Minibinder substitutions against 4a-hydroxytetrahydrobiopterin dehydratase

The target is 4a-hydroxytetrahydrobiopterin dehydratase from Alphaproteobacteria. Its site consists of a helix with exposed hydrophobic and charged side chains, the edge of a neighbouring β-strand, and the loops at either end of that strand. The binder has 68 residues and meets the site with one strand and three helices.

Target sequence: MAIAGWREENNAYVRDFKFADFSEAFAFLTRVAMLCEAHDHHAEITNIYNRVTLRLTTHDNGGISQRDEKLGNAINLLI

Starting binder sequence: DPEEELAFTFYASIPAIKKAIERNFSISQLKRVAELLKEQLKSEKNPEARKLLRKFIRYIERQIAKKQ

This is the structural model for those sequences.
């Protein structure tokens, strides 16, 4: 399984994003949260001002699953 | 470091985003987020996505009113 723009790290897909400022990063995170609810699947978010790191994994699976790939592809469409 | 003052980690959900807004955002930050989401709404064609965007924009506007 692979998602364009994401790296595999410790049984998760990880991607870093950089925005012009905090408000732009947070608007993106709001859209990510909407996708997470729509897919019934969650991303772990780390946000430091204008920078965002998203980590996708499936805890029930002990690692990456197809749900992570589907959510990651949906997130890619937001950018 | 200003960047570290706005740092947080959480699992993405609408309730978690709302909690972050209630705890950490200034009026100016909220106004800018609302403007950005309104711009996204102008070009969004998916009916369900439009509904969620409008609903969340109204929530942000209520938070701005509370802080004034």
């Amino acid at each position: 399984m692979a998602i364009a723009g994401w790296r595999e790290e410790n049984n998760a897909y990880v991607r870093d994003f950089k925005f012009a400022d905090f408000s732009e990063a947070f608007a993106f995170l709001t859209r990510v949260a909407m996708l997470c609810e729509a897919h019934d699947h969650h991303a772990e978010i780390t946000n430091i001002y204008n920078r965002v790191t998203l980590r996708l994994t499936t805890h029930d699976n002990g690692g990456i699953s197809q749900r992570d790939e589907k959510l990651g592809n949906a997130i890619n469409l937001l950018i | 470091d200003p960047e570290e003052e706005l740092a947080f980690t959480f699992y993405a959900s609408i309730p978690a985003i709302k909690k972050a807004i209630e705890r950490n955002f200034s009026i100016s930050q909220l106004k800018r987020v609302a403007e950005l989401l309104k711009e996204q709404l102008k070009s969004e064609k998916n009916p369900e996505a439009r509904k969620l965007l409008r609903k969340f924009i109204r929530y942000i506007e209520r938070q701005i009113a509370k802080k004034q």

All structures and outcomes here are computed predictions, and none has been tested by experiment. Each trial makes substitutions in the reference, the best binder so far, and is compared with it.

1. Ala7Ser changes a binder strand residue that rests against target Ile48. Under this substitution, the interface is predicted to become much weaker, and the starting design remains the reference. The variant cannot be placed reliably on the target, so no contacts explain why one added hydroxyl costs so much.

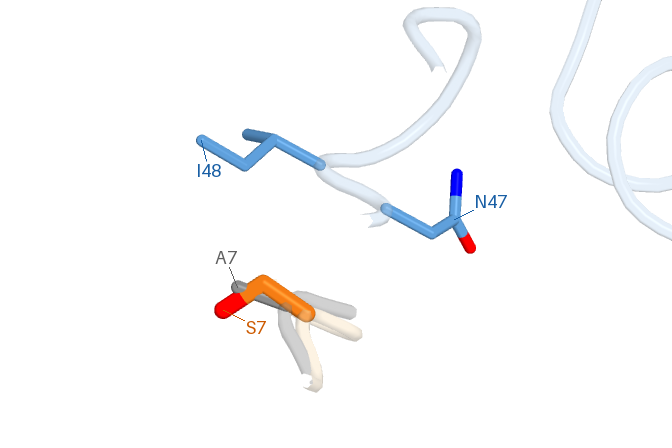
Ala7Ser beside target Asn47 and Ile48, with the old side chain in gray, the new one in orange and the target residues in blue. In every panel, a dashed line is a polar contact in that particular model; the description keeps to bonds found in a majority of the models.

2. Leu36Asn replaces a leucine in the binder's second helix that lies against target Ser23, Glu24 and Ala27. After the change, the binder is expected to hold on more loosely than the reference does, so leucine stays. The bound arrangement is uncertain, but a shorter, polar side chain may give up nonpolar packing that nothing in this design replaces.

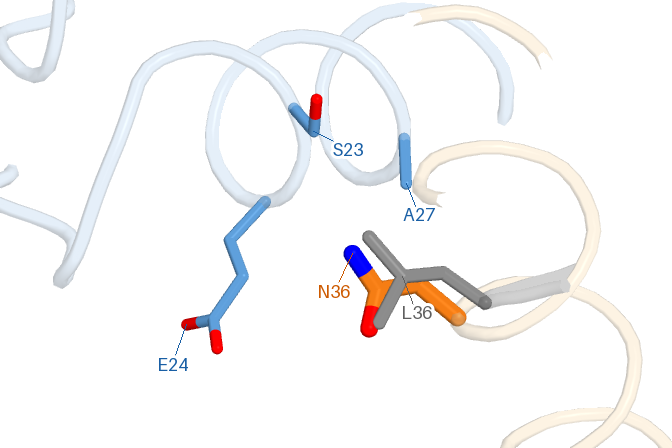
Leu36Asn with target Ser23, Glu24 and Ala27.

3. Consider Leu6Lys, Ala12Trp and Ile14Tyr. Binder Leu6 grazes target Asn47, binder Ala12 nestles against target Ala33, Cys36 and Ile45, and binder Ile14 meets target Ala33, Met34 and Glu37. The set greatly worsens predicted binding and is dropped. No dependable complex emerges. Tryptophan may be too large for the space between the target's helix and strand, though its effect is not isolated.

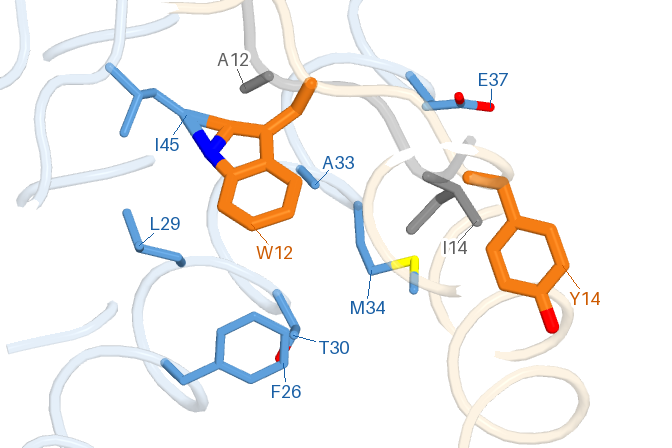
Ala12Trp and Ile14Tyr among target residues including Leu29, Ala33, Met34, Glu37 and Ile45.

4. Phe8Leu alters a binder strand residue in light contact with target Ile45 and Thr46. The modelled interface becomes neither stronger nor weaker, and phenylalanine stays. Binder Leu8 makes a backbone hydrogen bond with target Asn47, an interaction that probably depends little on which side chain is present.

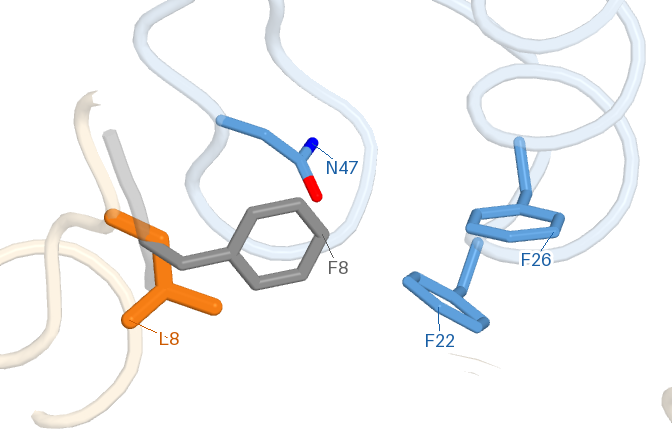
Phe8Leu with target Phe22, Phe26 and Asn47.

5. Phe56Leu removes a ring in the binder's third helix that covers target Thr30 and Met34. Afterwards the binder is predicted to hold on more loosely, and the reference is unchanged. The new contacts cannot be established; one possibility is that leucine lacks the reach this position needs.

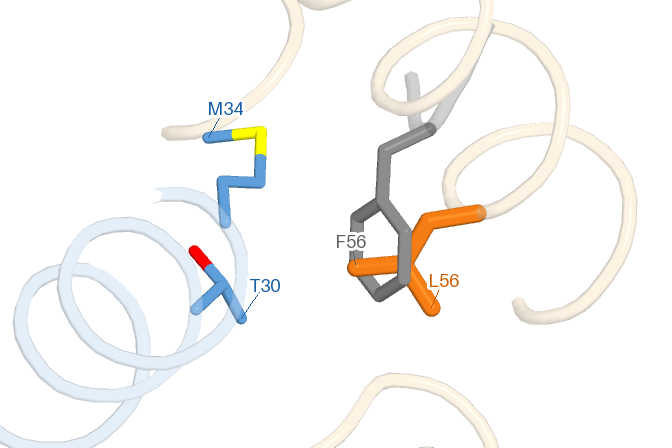
Phe56Leu with target Thr30 and Met34.

6. Consider Glu3Thr, Ser13Tyr, Val33His and Leu52Phe. Binder Glu3 brushes target Tyr49, and binder Ser13 skims target Ala33, Glu37 and His42. Binder Val33 sits on target Ser23 and Phe26, and binder Leu52 on target Met34. Computed binding is far worse, and the set is discarded. With no reliable placement the cause stays open, although a polar histidine ring could suit the surface around target Phe26 poorly.

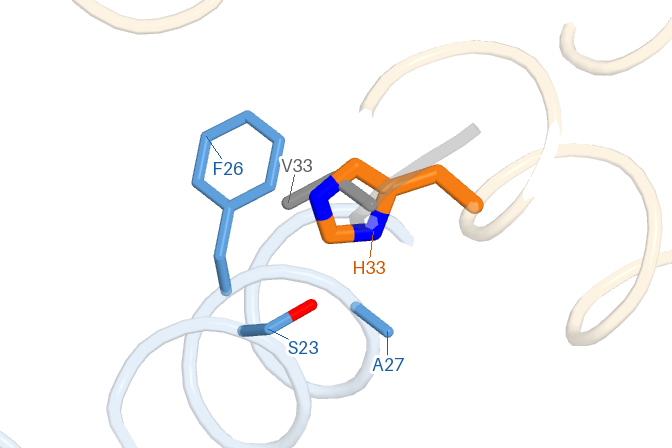
Val33His with target Ser23, Phe26 and Ala27.

7. Tyr11Lys replaces a binder strand tyrosine that leans on target Glu44 and hydrogen-bonds to target His59. Under this substitution, the predicted interface becomes stronger, and the variant is the new reference. Binder Lys11 only grazes target His42 and Ala43, while binder Leu6 gains a backbone hydrogen bond with target Tyr49. A positive charge near target Glu44 may help, but no salt bridge appears.

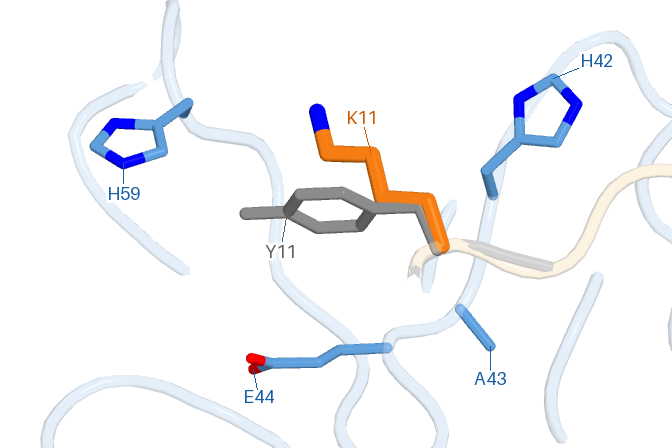
Tyr11Lys with target His42, Ala43, Glu44 and His59.

8. Gln40Asp changes a glutamine in the binder's second helix that touches and hydrogen-bonds to target Arg31. After the change, the binder is expected to hold on more tightly, and aspartate is carried forward. It keeps the packing and forms a salt bridge with the arginine. That charge pairing plausibly outweighs the loss of the backbone bond between binder Leu6 and target Tyr49.

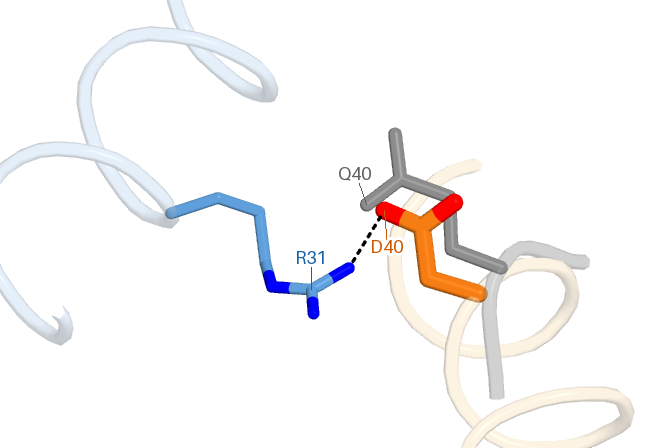
Gln40Asp with target Arg31.

9. Consider Leu53Trp, where the binder's third helix meets target Arg31 and Met34. It sharply worsens predicted binding and is not kept. Tryptophan reaches the same partners, but binder Ile14 loses its backbone hydrogen bond to target Glu37, and binder Leu36 and Leu37 lose contact with target Ser23 and Ala27, respectively. The bulky ring probably shifts the neighbouring helices on the target.

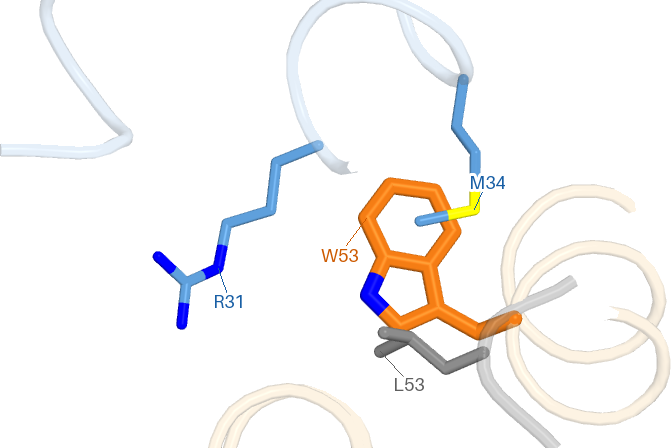
Leu53Trp with target Arg31 and Met34.

10. Glu3Asp, Leu6Ile and Val33Ile come together. In the reference, binder Glu3 lies on target Tyr49, binder Leu6 on target Phe22, and binder Val33 on target Ser23, Phe26 and Ala27. The computed interface becomes stronger, and all three are adopted. Binder Asp3 retains only slight contact with target Tyr49, to which binder Ile6 now makes a backbone hydrogen bond, and binder Ile33 keeps valine's partners. Longer backbone pairing or fuller helix packing could account for the gain.

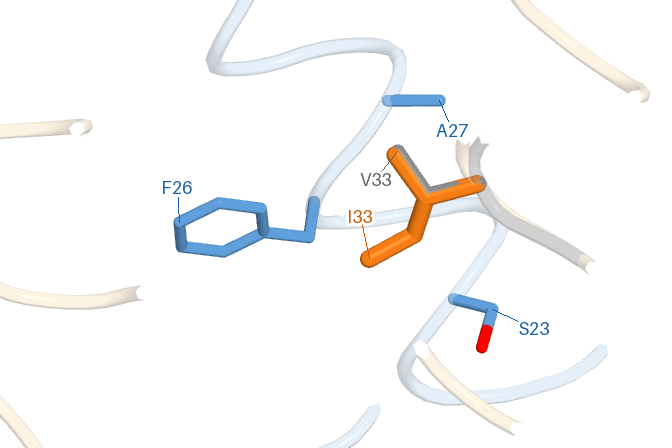
Val33Ile with target Ser23, Phe26 and Ala27.

11. This trial combines Thr9Lys, Phe25Leu and Phe56Met. Binder Thr9 hydrogen-bonds to target Thr46, binder Phe25 contacts target Phe22 and Phe26, and binder Phe56 covers target Thr30 and Met34. The resulting binder is predicted to hold on more tightly and becomes the reference. Lysine gives up the hydrogen bond, leucine and methionine keep their predecessors' partners, and binder Phe8 gains contact with target Phe22. Slimmer hydrophobic side chains may let the surfaces settle together, though this trial cannot apportion the credit.

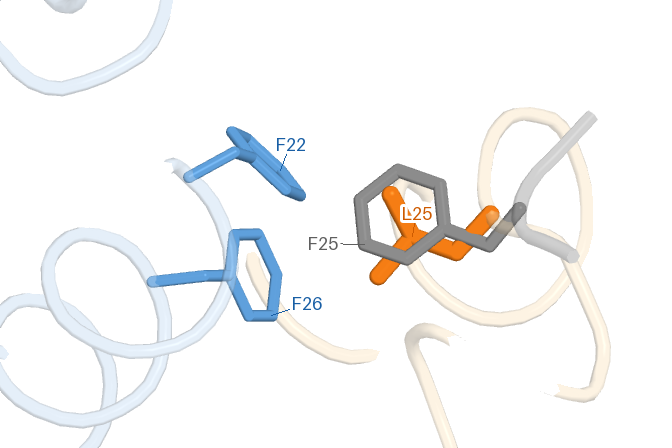
Phe25Leu with target Phe22 and Phe26.

12. Consider Glu4Lys, Ala16Gly and Leu36Asn. Binder Glu4 just reaches target Tyr49, binder Ala16 has no lasting target contact, and binder Leu36 spans target Ser23, Glu24 and Ala27. Modelled binding is far worse, so the reference stands. Lysine settles on target Tyr49, while asparagine retains only target Ala27. Lost packing may contribute, as may glycine's tendency to destabilize a helix.

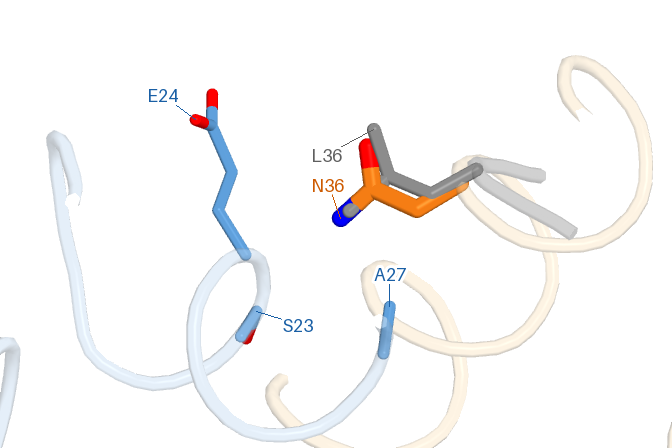
Leu36Asn alongside target Ser23, Glu24 and Ala27.

13. Ala7Gln, Lys31Glu and Leu52Tyr are made together. Binder Ala7 now only brushes target Asn47 and Ile48, binder Lys31 has no stable target partner, and binder Leu52 rests on target Met34. The predicted interface is about as strong as before, and none is kept. Glutamine lies against target Ile48 and tyrosine against target Met34 and Glu37, but binder Leu37 leaves target Ala27, so gains and losses may cancel.

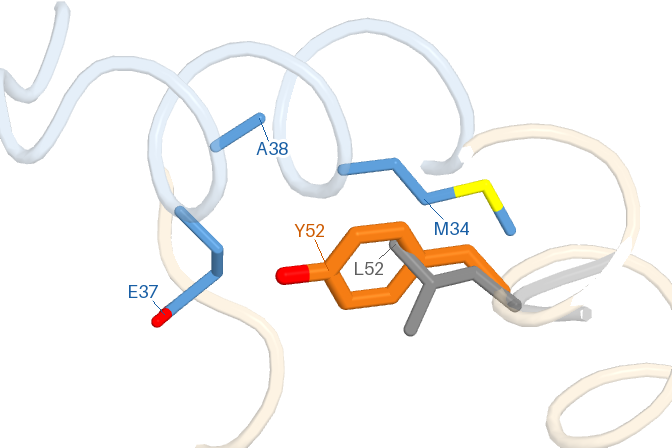
Leu52Tyr with target Met34, Glu37 and Ala38.

14. Leu25Phe restores the original ring in a binder loop, where leucine contacts target Phe22 and Phe26. After this reversal, the binder is expected to hold on more loosely, and leucine stays. The ring touches the same pair, but binder Ile6 loses target Phe22 and its backbone bond with target Tyr49, and binder Phe8 loses target Phe26. Phenylalanine seems to crowd its neighbours off this patch, which suggests that leucine contributes to the gain in trial 11.

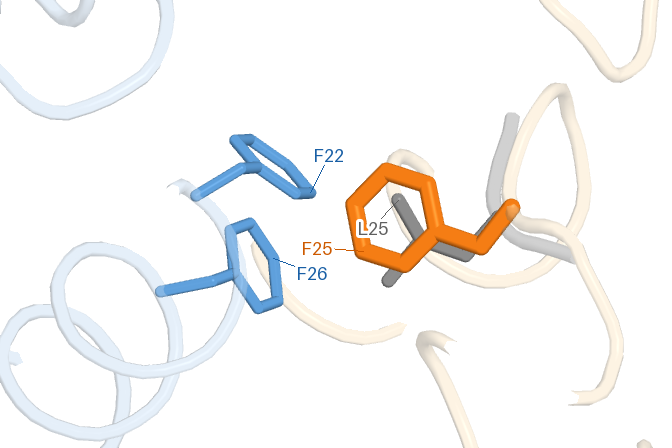
Leu25Phe with target Phe22 and Phe26.

15. Consider Asp40Ser, at the binder's salt bridge with target Arg31. It leaves predicted binding about the same, and aspartate is retained. Serine still touches the arginine without pairing charges, while binder Ile6, Phe8 and Leu37 lose contact with target Phe22, Phe26 and Arg31, respectively. The contacts do not explain this tolerance, but the salt bridge appears dispensable in this design.

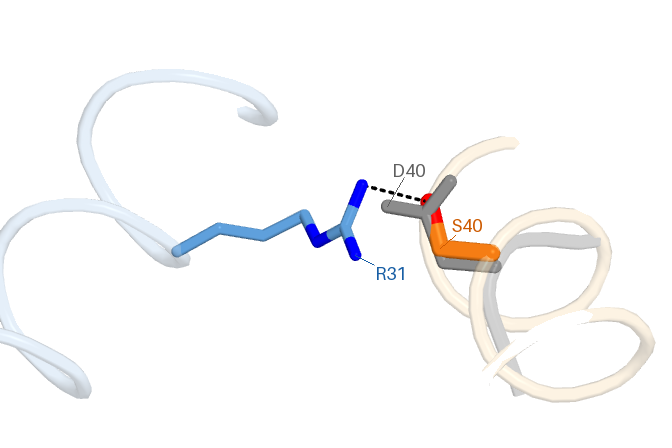
Asp40Ser with target Arg31.

16. Ala7Gln is tried alone, replacing the binder alanine that skims target Asn47 and Ile48. Under it, the computed interface becomes neither stronger nor weaker, and alanine stays. Glutamine again lies against target Ile48, perhaps offset by binder Phe8 leaving target Phe26. Since glutamine is tolerated, polarity alone is unlikely to explain the serine result in trial 1.

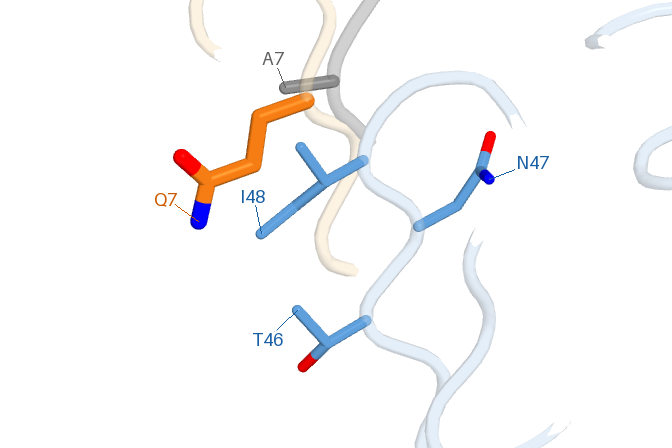
Ala7Gln with target Thr46, Asn47 and Ile48.

17. This trial joins Ala20Ile, Leu36Asn, Ala49Met and Leu52Tyr. Binder Ala20 touches target Phe26, and binder Leu36 spans target Ser23, Glu24 and Ala27. Binder Ala49 makes no consistent target contact, and binder Leu52 meets target Met34. The new binder is predicted to hold on more tightly and becomes the reference. Isoleucine stays on target Phe26, while asparagine hydrogen-bonds to target Ser23 and touches target Glu24. Methionine reaches target Arg31, Met34 and Leu35, and tyrosine covers target Thr30 and Met34, bonding to the threonine's backbone. These additions may compensate for removing the leucine at position 36, but no single substitution can be credited.

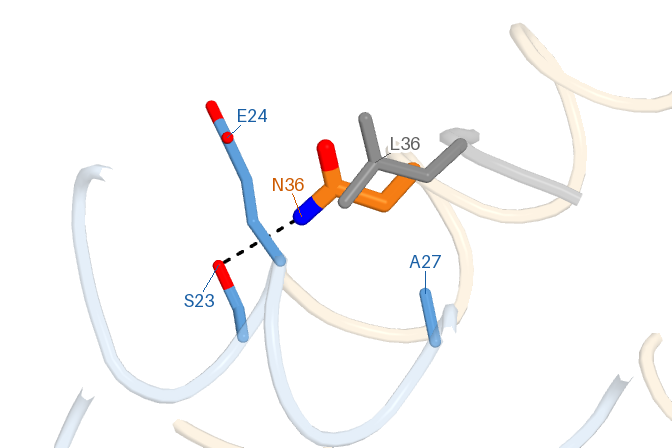
Leu36Asn next to target Ser23, Glu24 and Ala27.

18. Consider Ala12Ile. This binder loop alanine fits against target Cys36, Ala43 and Ile45, and its backbone bonds to target His42 and Ala43. The substitution worsens modelled binding and is dropped. Isoleucine keeps those interactions and adds target Leu29, Val32 and Ala33. However, binder Asn36 loses its bond to target Ser23, and binder Asp3 and Ile6 lose packing against target Phe22 and Tyr49, respectively. Extra bulk here probably disturbs the fit elsewhere.

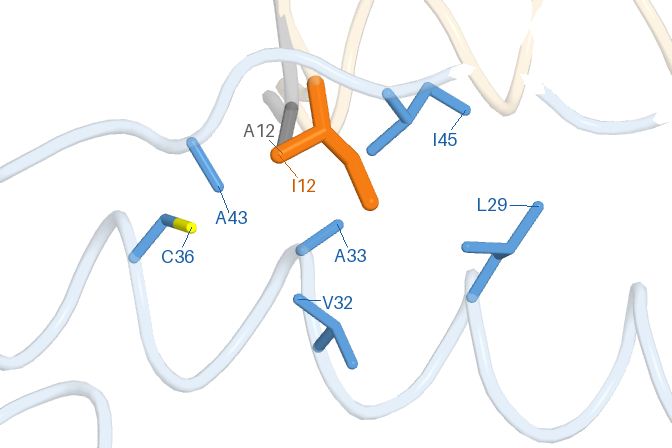
Ala12Ile with target Leu29, Val32, Ala33, Cys36, Ala43 and Ile45.

19. Lys9Gln changes a binder strand residue in slight contact with target Ile45 and Thr46. Under it, the interface is predicted to stay about as strong, and lysine remains. Glutamine touches the same residues just as lightly, suggesting that the charge here matters little.

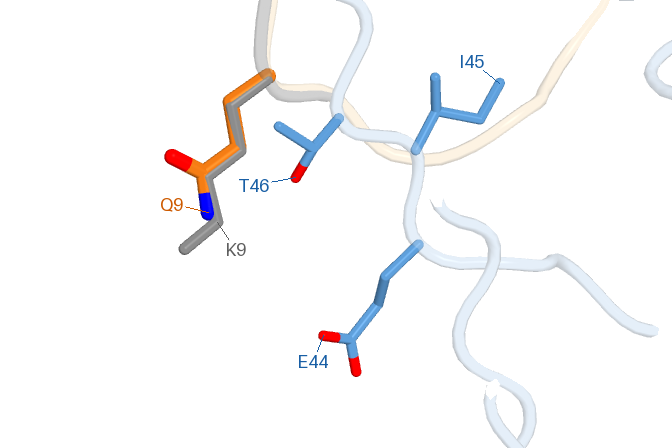
Lys9Gln with target Glu44, Ile45 and Thr46.

The best design is the one from trial 17, with a confidently modelled interface and far better predicted binding than the start. It carries Glu3Asp, Leu6Ile, Thr9Lys, Tyr11Lys, Ala20Ile, Phe25Leu, Val33Ile, Leu36Asn, Gln40Asp, Ala49Met, Leu52Tyr and Phe56Met.

Final binder sequence: DPDEEIAFKFKASIPAIKKIIERNLSISQLKRIAENLKEDLKSEKNPEMRKYLRKMIRYIERQIAKKQ

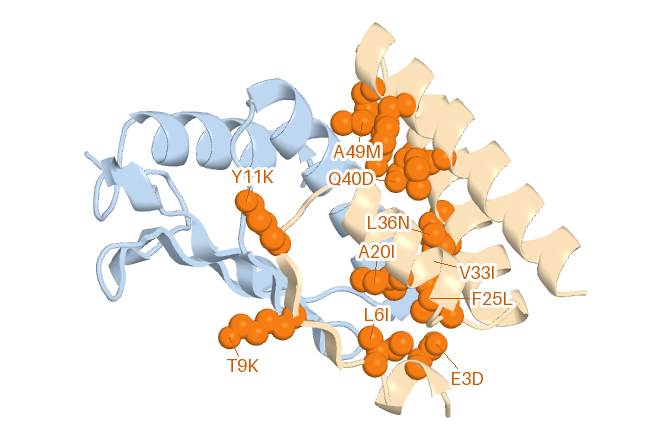
The whole final complex, with the target in pale blue, the binder in pale orange and the side chains that differ from the start as orange spheres.

The predictions favor a binder that pairs with the target's strand edge and covers the adjacent helix. Backbone hydrogen bonds join binder positions 6, 8, 10 and 12 to target Tyr49, Asn47, Ile45 and Ala43, respectively. Along this stretch of the binder, positions 8 and 9 tolerate some variation, lysine is preferred to tyrosine at 11, and a small alanine suits 12.

Around target Phe22 and Phe26, the favored design uses aliphatic side chains: binder Ile17, Ile20, Ile21, Leu25 and Ile33, of which only the leucine is tested on its own. Facing target Arg31, aspartate is preferred to glutamine at binder position 40, although serine does about as well in a later design. Binder Met49, Tyr52 and Met56 cover the region around target Thr30 and Met34 with long or aromatic side chains, each supported only as part of a combination.

The predictions argue against extra bulk at binder positions 12, 25 and 53, where larger residues can keep their own contacts while costing others across the interface. They also disfavor serine at binder position 7 and leucine at 56. Asparagine at binder position 36 is unfavorable alone, and is part of an improvement only alongside Ala20Ile, Ala49Met and Leu52Tyr.